Interface edits in a minibinder against an HTH hxlR-type domain-containing protein

Target sequence: MQNFHPNGNCPIRDVLSRLGDKWSMLVLITLHTNGTMRFSDIHKTIADVSQRMLTVTLRTLESDGLVKRKVYAEVPPRVEYCLTERGLSLIPHLEGLVNWALQQMPGIMESREKNDSVQKPM

Starting binder sequence: SEEEIYKELSELILEAIEYWFSGDDEKFKEKKEKAIEVLKALAKDKESVEDLLTDYMHYYAIPEAEKFGDPELAEDFIENFIESAVEAVR

Predicted starting complex, target first:
């Protein structure tokens, strides 16, 4: 990133503002792992997300072209979600972050606990 | 038939969406209540109701939100409708 300017126009700022939350990453990974899924199946897999937040997350991912909504005009109707090619291209980068976190979290927690102990009031 | 009941549900949900986006609270509530009664006939528990209704909402309500350019209004509709239906199944 030769022209990275944290205070200027930067694609990473936009990406982080839209996709830098827990739910976006979990949805992308879930769809990668399980393939095409109905909303209810995604929701059961990410049990702690609310229906509203999952809906917002899927709409944002669809709007950014990372997820595709597949509609079937049957009775009753059926709606499914899957990754697009763009969404698939993001997965290795998310997996890299996950792997880094798994490796570094014990050290991060140790450092955090040490600093919290030093900062306690007298 | 079961197919006719599902078609009735579709019509009631579409009407509820139209009244919601047009701001007709009385007709919205009327159509929502009727749709919930049809849902009770089709579903016996909260998970079944939520699953069925979510597919209906994502099929019908999300496209209507695109027409109005107000995604929060559609999200409010979906949440309101699902919460009411799940509560009513008790």
């Amino acid at each position: 990133m030769q022209n990275f300017h944290p205070n200027g126009n930067c694609p990473i700022r936009d990406v982080l503002s839209r996709l830098g939350d827990k739910w976006s990453m979990l949805v992308l990974i879930t769809l990668h792992t399980n393939g095409t899924m109905r909303f209810s199946d995604i929701h059961k897999t990410i049990a702690d997300v609310s229906q509203r937040m999952l809906t917002v997350t899927l709409r944002t991912l669809e709007s950014d072209g990372l997820v595709k909504r597949k509609v079937y005009a049957e009775v009753p109707p059926r709606v499914e979600y899957c990754l697009t090619e763009r969404g698939l291209s993001l997965i290795p980068h998310l997996e890299g972050l996950v792997n880094w976190a798994l490796q570094q979290m014990p050290g991060i927690m140790e450092s955090r606990e040490k600093n919290d102990s030093v900062q306690k009031p007298m | 038939s079961e197919e006719e009941i599902y078609k009735e549900l579709s019509e009631l949900i579409l009407e509820a969406i139209e009244y919601w986006f047009s701001g007709d609270d009385e007709k919205f509530k009327e159509k929502k209540e009727k749709a919930i009664e049809v849902l009770k006939a089709l579903a016996k528990d909260k998970e079944s109701v939520e699953d069925l209704l979510t597919d209906y909402m994502h099929y019908y309500a999300i496209p209507e939100a695109e027409k109005f350019g107000d995604p929060e209004l559609a999200e409010d509709f979906i949440e309101n409708f699902i919460e009411s239906a799940v509560e009513a199944v008790r």

The target was a bacterial HTH hxlR-type domain-containing protein. Its site combined basic residues (R38, K44, R52, R59, R69) with a largely nonpolar patch (F39, V71, A73, V75, P76, P77, V79). The 90-residue binder covered the patch mainly with helix 3, assisted by helix 1, while acidic side chains on helices 3 and 4 met the basic residues. All structures and binding outcomes described here were computed, not measured. Below, target residues are labelled as such, and all others belong to the binder. The baseline was the best design at each point, initially the starting binder.

1. L52→Y with E66→K was predicted to be strongly deleterious. L52 had rested on target P76, and E66 had formed a salt bridge with target R69. The variant could not be placed reliably on the target. Lysine may have repelled the arginine, or tyrosine crowded the proline, but the two effects were not separated.

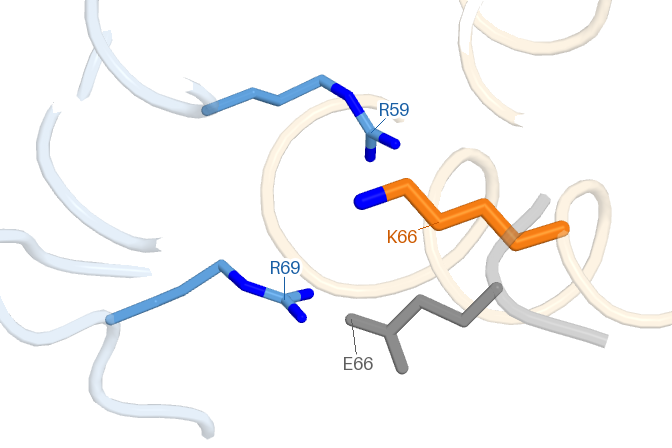
E66→K, overlaid on the earlier pose near target R59 and R69, with the old side chain gray, the new one orange and target residues blue. Only one of the repeated predictions is pictured each time, with dashes for its possible hydrogen bonds; some don't hold up in repeat predictions, and the text doesn't count them.

2. E75→D was favored by the calculation and entered the baseline. Glutamate had paired with target R52 and R59 and touched target V56. The shorter aspartate kept the salt bridge to target R59 and lay against target R52, while P71 replaced I62 in contact with target R59. Keeping the charge on a shorter side chain may have let helix 4 settle more comfortably.

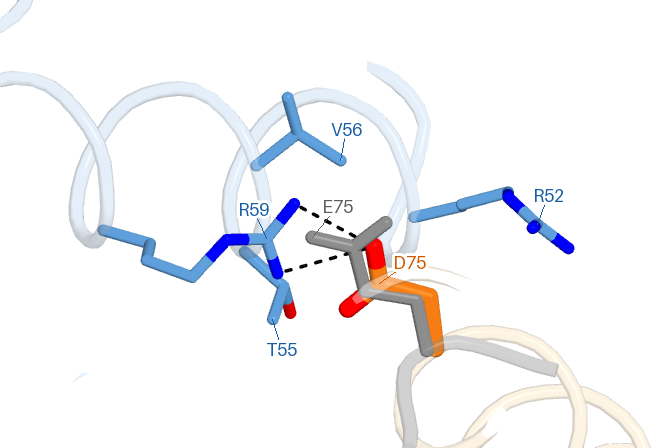
E75→D with target R52, T55, V56 and R59.

3. For K7→E, I78→L and I82→V together, predicted affinity was much lower. In the baseline, K7 lay against target V75, and I82 against target Q51, which I78 only grazed. No dependable binding arrangement emerged, so this variant alone did not reveal which edit was responsible.

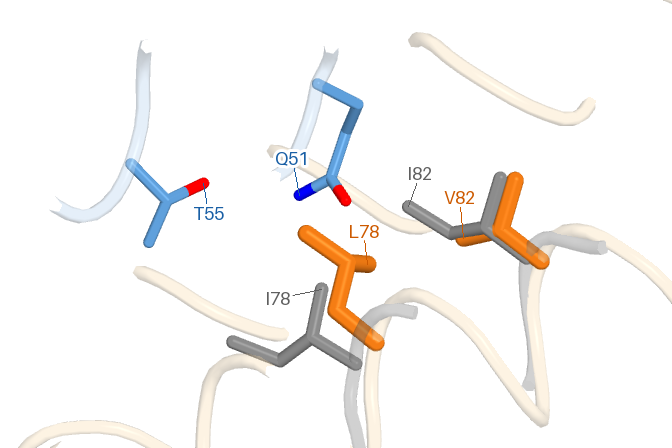
I78→L and I82→V, overlaid on the earlier pose near target Q51 and T55.

4. Y56→M with I62→Y was expected to reduce affinity. The Y56 ring had covered target P76 and P77, whereas methionine scarcely reached the first. I62 had brushed target R69 and Y81; tyrosine instead met target R52, which lost its salt bridge to D76. Losing that bridge or the aromatic packing on proline may have outweighed new hydrogen bonds from D55 to target S40.

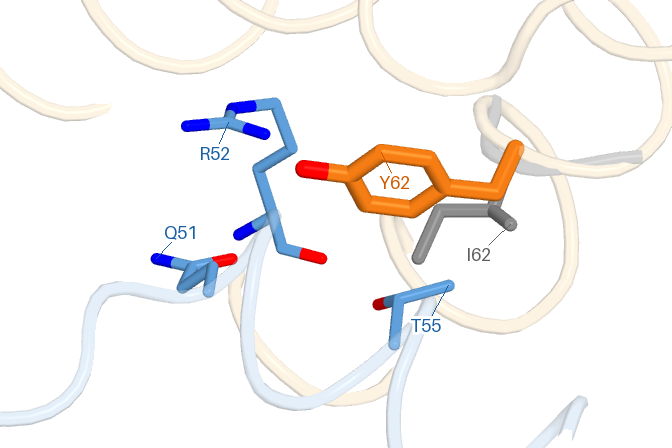
I62→Y near target Q51, R52 and T55, with the old binder overlaid on the new pose.

5. K7→E with I82→V was predicted to be beneficial, and both edits were kept. Contact with target V75 became marginal at position 7, and position 82 withdrew from target Q51, while D51 gained a backbone hydrogen bond with target R38. These contacts did not clearly explain the gain. Variant 3 differed only by I78→L, which implicated that edit in the earlier loss.

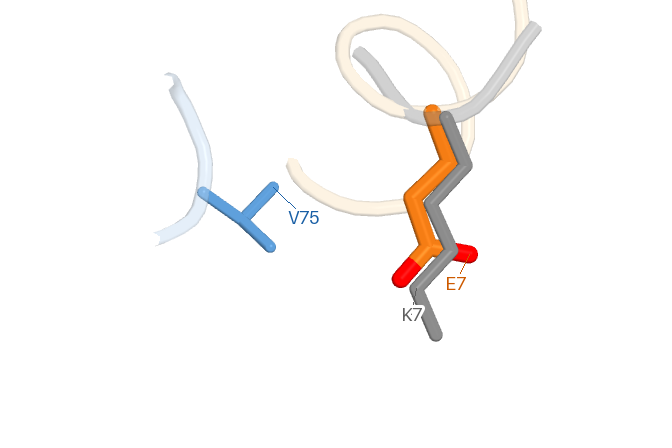
K7→E beside target V75.

6. The calculation strongly disfavored E47→K with D55→N. E47 lost its salt bridge to target K44, as did D51. N55 kept a hydrogen bond to the backbone of target V79 but lost the salt bridge to target R38, which paired with D51 instead. Removing two acids and adding a lysine probably suited this basic region poorly.

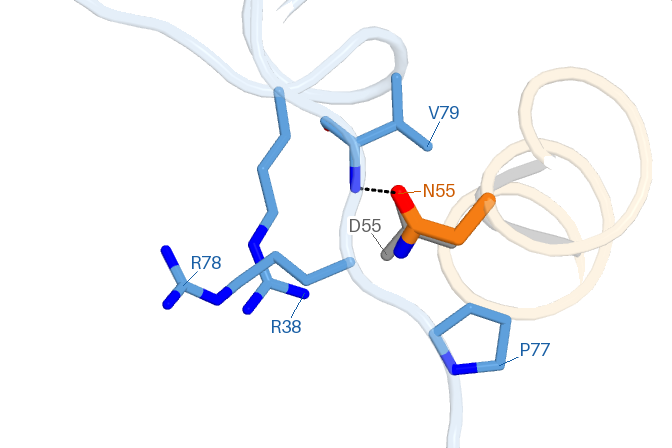
D55→N with target R38, P77, R78 and V79.

7. I62→V alone gave much lower predicted affinity. Isoleucine had leaned on target R69, which valine, one carbon smaller, hardly reached. D55 also lost contact with target R78 and V79, and D51 its backbone hydrogen bond with target R38. In this baseline, the smaller side chain appeared to unsettle helix 3 well beyond the edit.

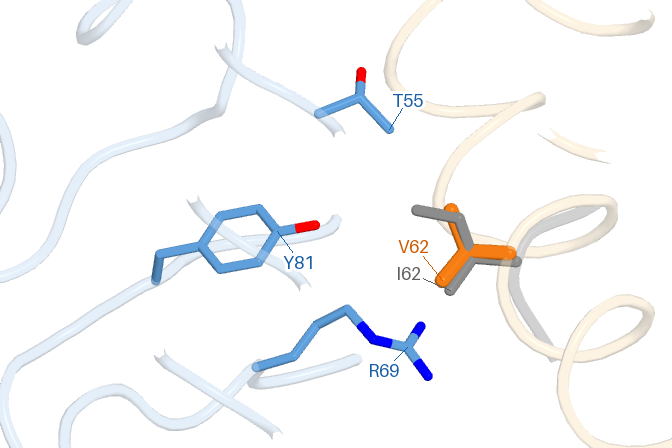
I62→V with target T55, R69 and Y81.

8. Y60→F, E66→Y and P71→Y were expected to reduce affinity greatly. Position 60 lost a faint contact with target P77, and position 71 left target R59. Position 66 moved away from the like-charged target E62, but traded its salt bridge with target R69 for a hydrogen bond to target R52. The binder shifted, parting E47 from target K44 and bringing D51 near target D41, so poorer charge matching plausibly contributed.

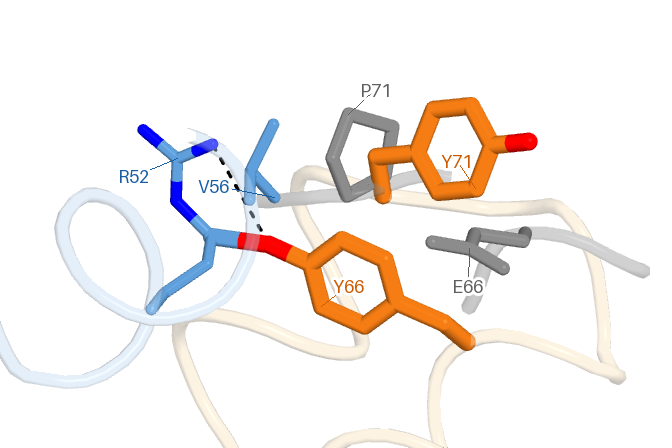
E66→Y and P71→Y near target R52 and V56, with the old binder overlaid on the new pose.

9. T54→G was predicted to be highly deleterious. Threonine had sat against target F39, whereas glycine only skimmed target F39 and Q51. The binder moved, and although H58 gained a hydrogen bond to target T55, E47 lost its packing against target K44 and D51 approached the acidic target D41. Removing the side chain seemed, in this background, to encourage a less favorable placement.

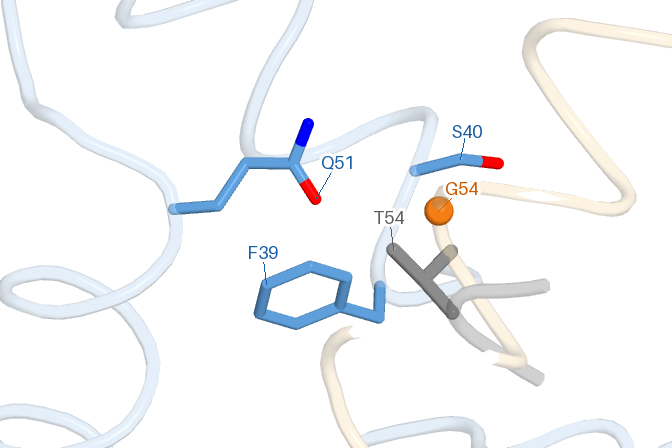
T54→G with target F39, S40 and Q51.

10. D76→W was strongly disfavored by the calculation. Aspartate had formed a salt bridge with target R52, and with tryptophan the binder's position became uncertain. The lost charge, the added bulk or both could have been responsible.

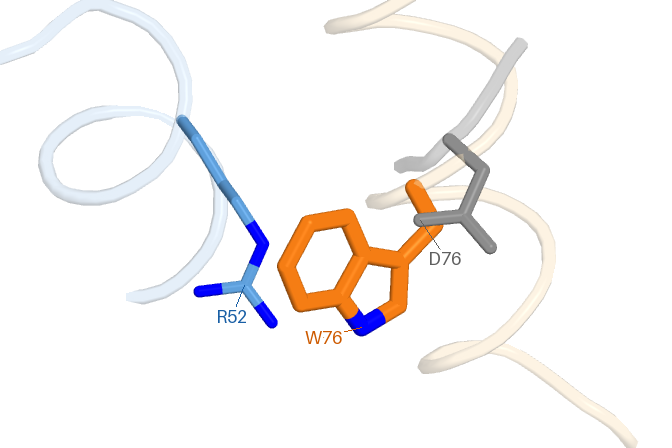
D76→W beside target R52.

11. With Y6→K, I62→V and E79→R, predicted affinity was far lower. Position 6 kept contact with target V75 but lost target P76. The binder shifted, and position 62 moved from target R69 to target R52 and T55. E79 had paired with target R52, whereas arginine found no stable partner. Charge repulsion was a plausible contributor, although valine at 62 had already been disfavored alone.

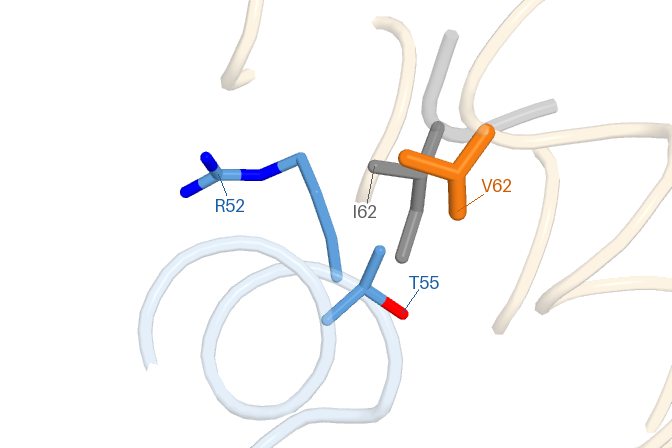
I62→V near target R52 and T55, with the old binder overlaid on the new pose.

12. T54→G, M57→A and I62→V together were expected to enhance affinity, and all three joined the baseline. Packing against target F39 and R69 weakened at positions 54 and 62, respectively, and position 57 had no persistent target contact before or after. E47 lost its salt bridge to target K44, but E50 gained contact with target H43 and a backbone hydrogen bond with target Q51, and D55 formed hydrogen bonds to target S40. Since two of these edits had been strongly disfavored singly, the smaller residues may have jointly reseated helix 3. The role of M57→A was not isolated.

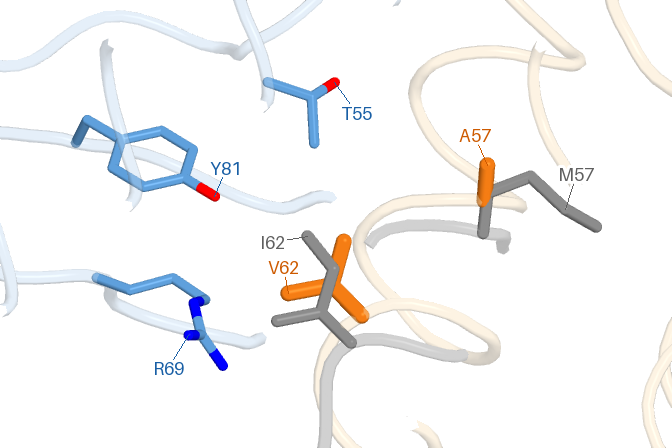
I62→V and M57→A with target T55, R69 and Y81.

13. L73→K with I78→L was predicted to be strongly deleterious. Neither residue at 73 steadily engaged the target. I78 now rested on target Q51 and T55, but leucine retained only the glutamine contact, and E50 left target H43. As in variant 3, leucine's different branching may have fitted poorly, although an effect of the lysine could not be excluded.

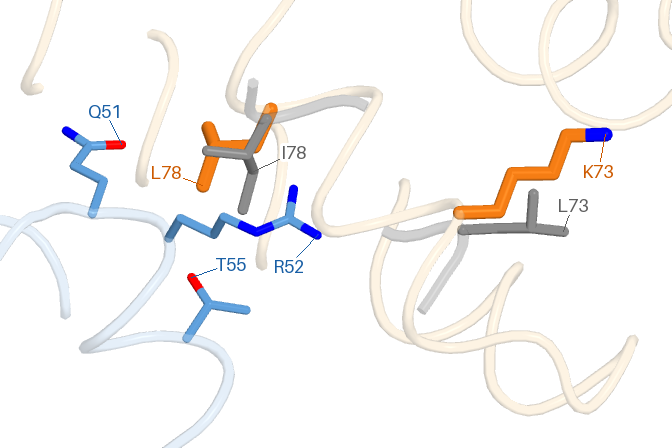
I78→L and L73→K with target Q51, R52 and T55.

14. I13→V with I78→L lowered predicted affinity sharply. Position 13 stayed outside the interface, and leucine again held only one of isoleucine's partners, this time target T55. The recurring loss suggested that isoleucine's shape mattered at 78, though I13→V might also have altered the binder's internal packing.

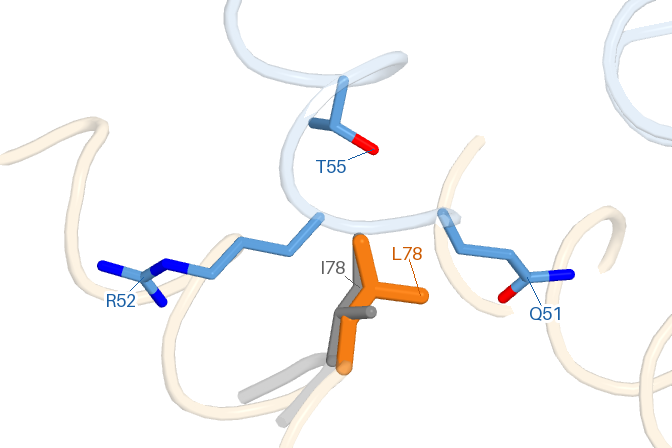
I78→L with target Q51, R52 and T55.

15. K40→L, L53→A and E64→Y were disfavored by the calculation. None of these positions made lasting contact with the target in either design. V82 gained contact with target Q51, but E50 left target H43 and H58 lost its hydrogen bond to target T55. The effect was presumably indirect and could not be assigned to one edit.

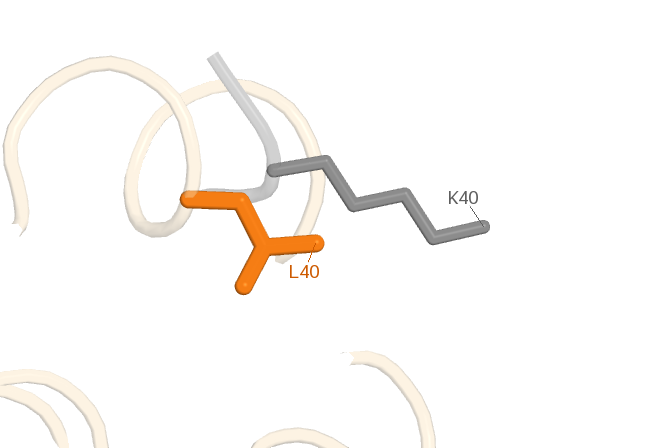
K40→L, with no target residue close enough to be drawn.

16. G54→R was expected to reduce affinity substantially. Where glycine had made only glancing contacts, arginine pressed against target F39, H43 and Q51 and hydrogen-bonded to the last. New salt bridges also formed elsewhere. However, E50 lost its contact with target H43 and its backbone hydrogen bond with target Q51, and L52 left target P76. The long side chain may have displaced interactions worth more than those it added.

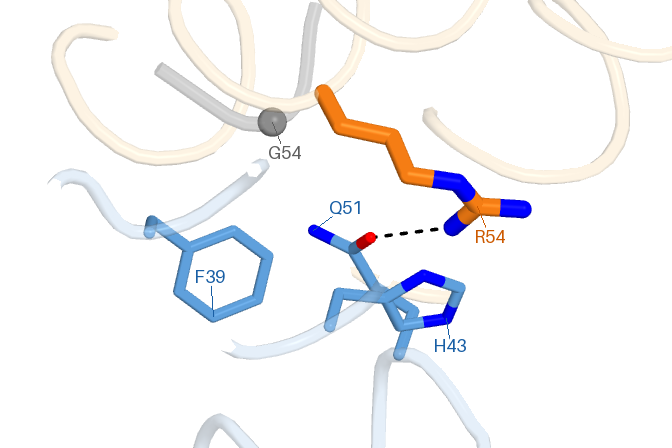
G54→R with target F39, H43 and Q51.

The best design was variant 12, carrying K7→E, T54→G, M57→A, I62→V, E75→D and I82→V. Its predicted affinity was far higher than that of the starting binder, and its interface was modelled with confidence.

Final binder sequence: SEEEIYEELSELILEAIEYWFSGDDEKFKEKKEKAIEVLKALAKDKESVEDLLGDYAHYYAVPEAEKFGDPELADDFIENFVESAVEAVR

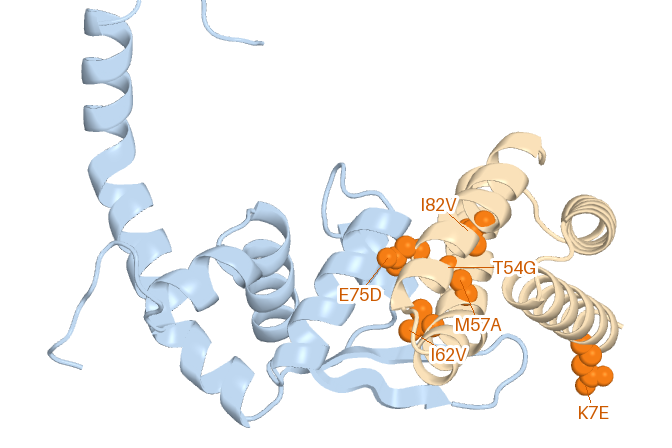
The final complex, with the target pale blue, the binder pale orange and side chains that differ from the start as orange spheres.

Overall, the predictions favored aromatic and nonpolar contacts flanked by acids. Y6, L52 and Y56 covered target P76, Y59 spanned target V71, A73, P77 and V79, and H58 lay against target F39 while hydrogen-bonding to target T55 and Y81. H58 and Y59 were never edited, so their importance was inferred from contacts alone. D51, D55 and E66 paired with target K44, R38 and R69, respectively, D76 and E79 with target R52, and a short acid at 75 with target R59. Isoleucine was preferred over leucine at 78. Small residues at 54, 57 and 62 were favored as a set, which brought E50 against target H43 and Q51. The predictions argued against shrinking 54 or 62 alone, placing arginine at 54, and variants that neutralized or reversed the acids facing the target's basic residues.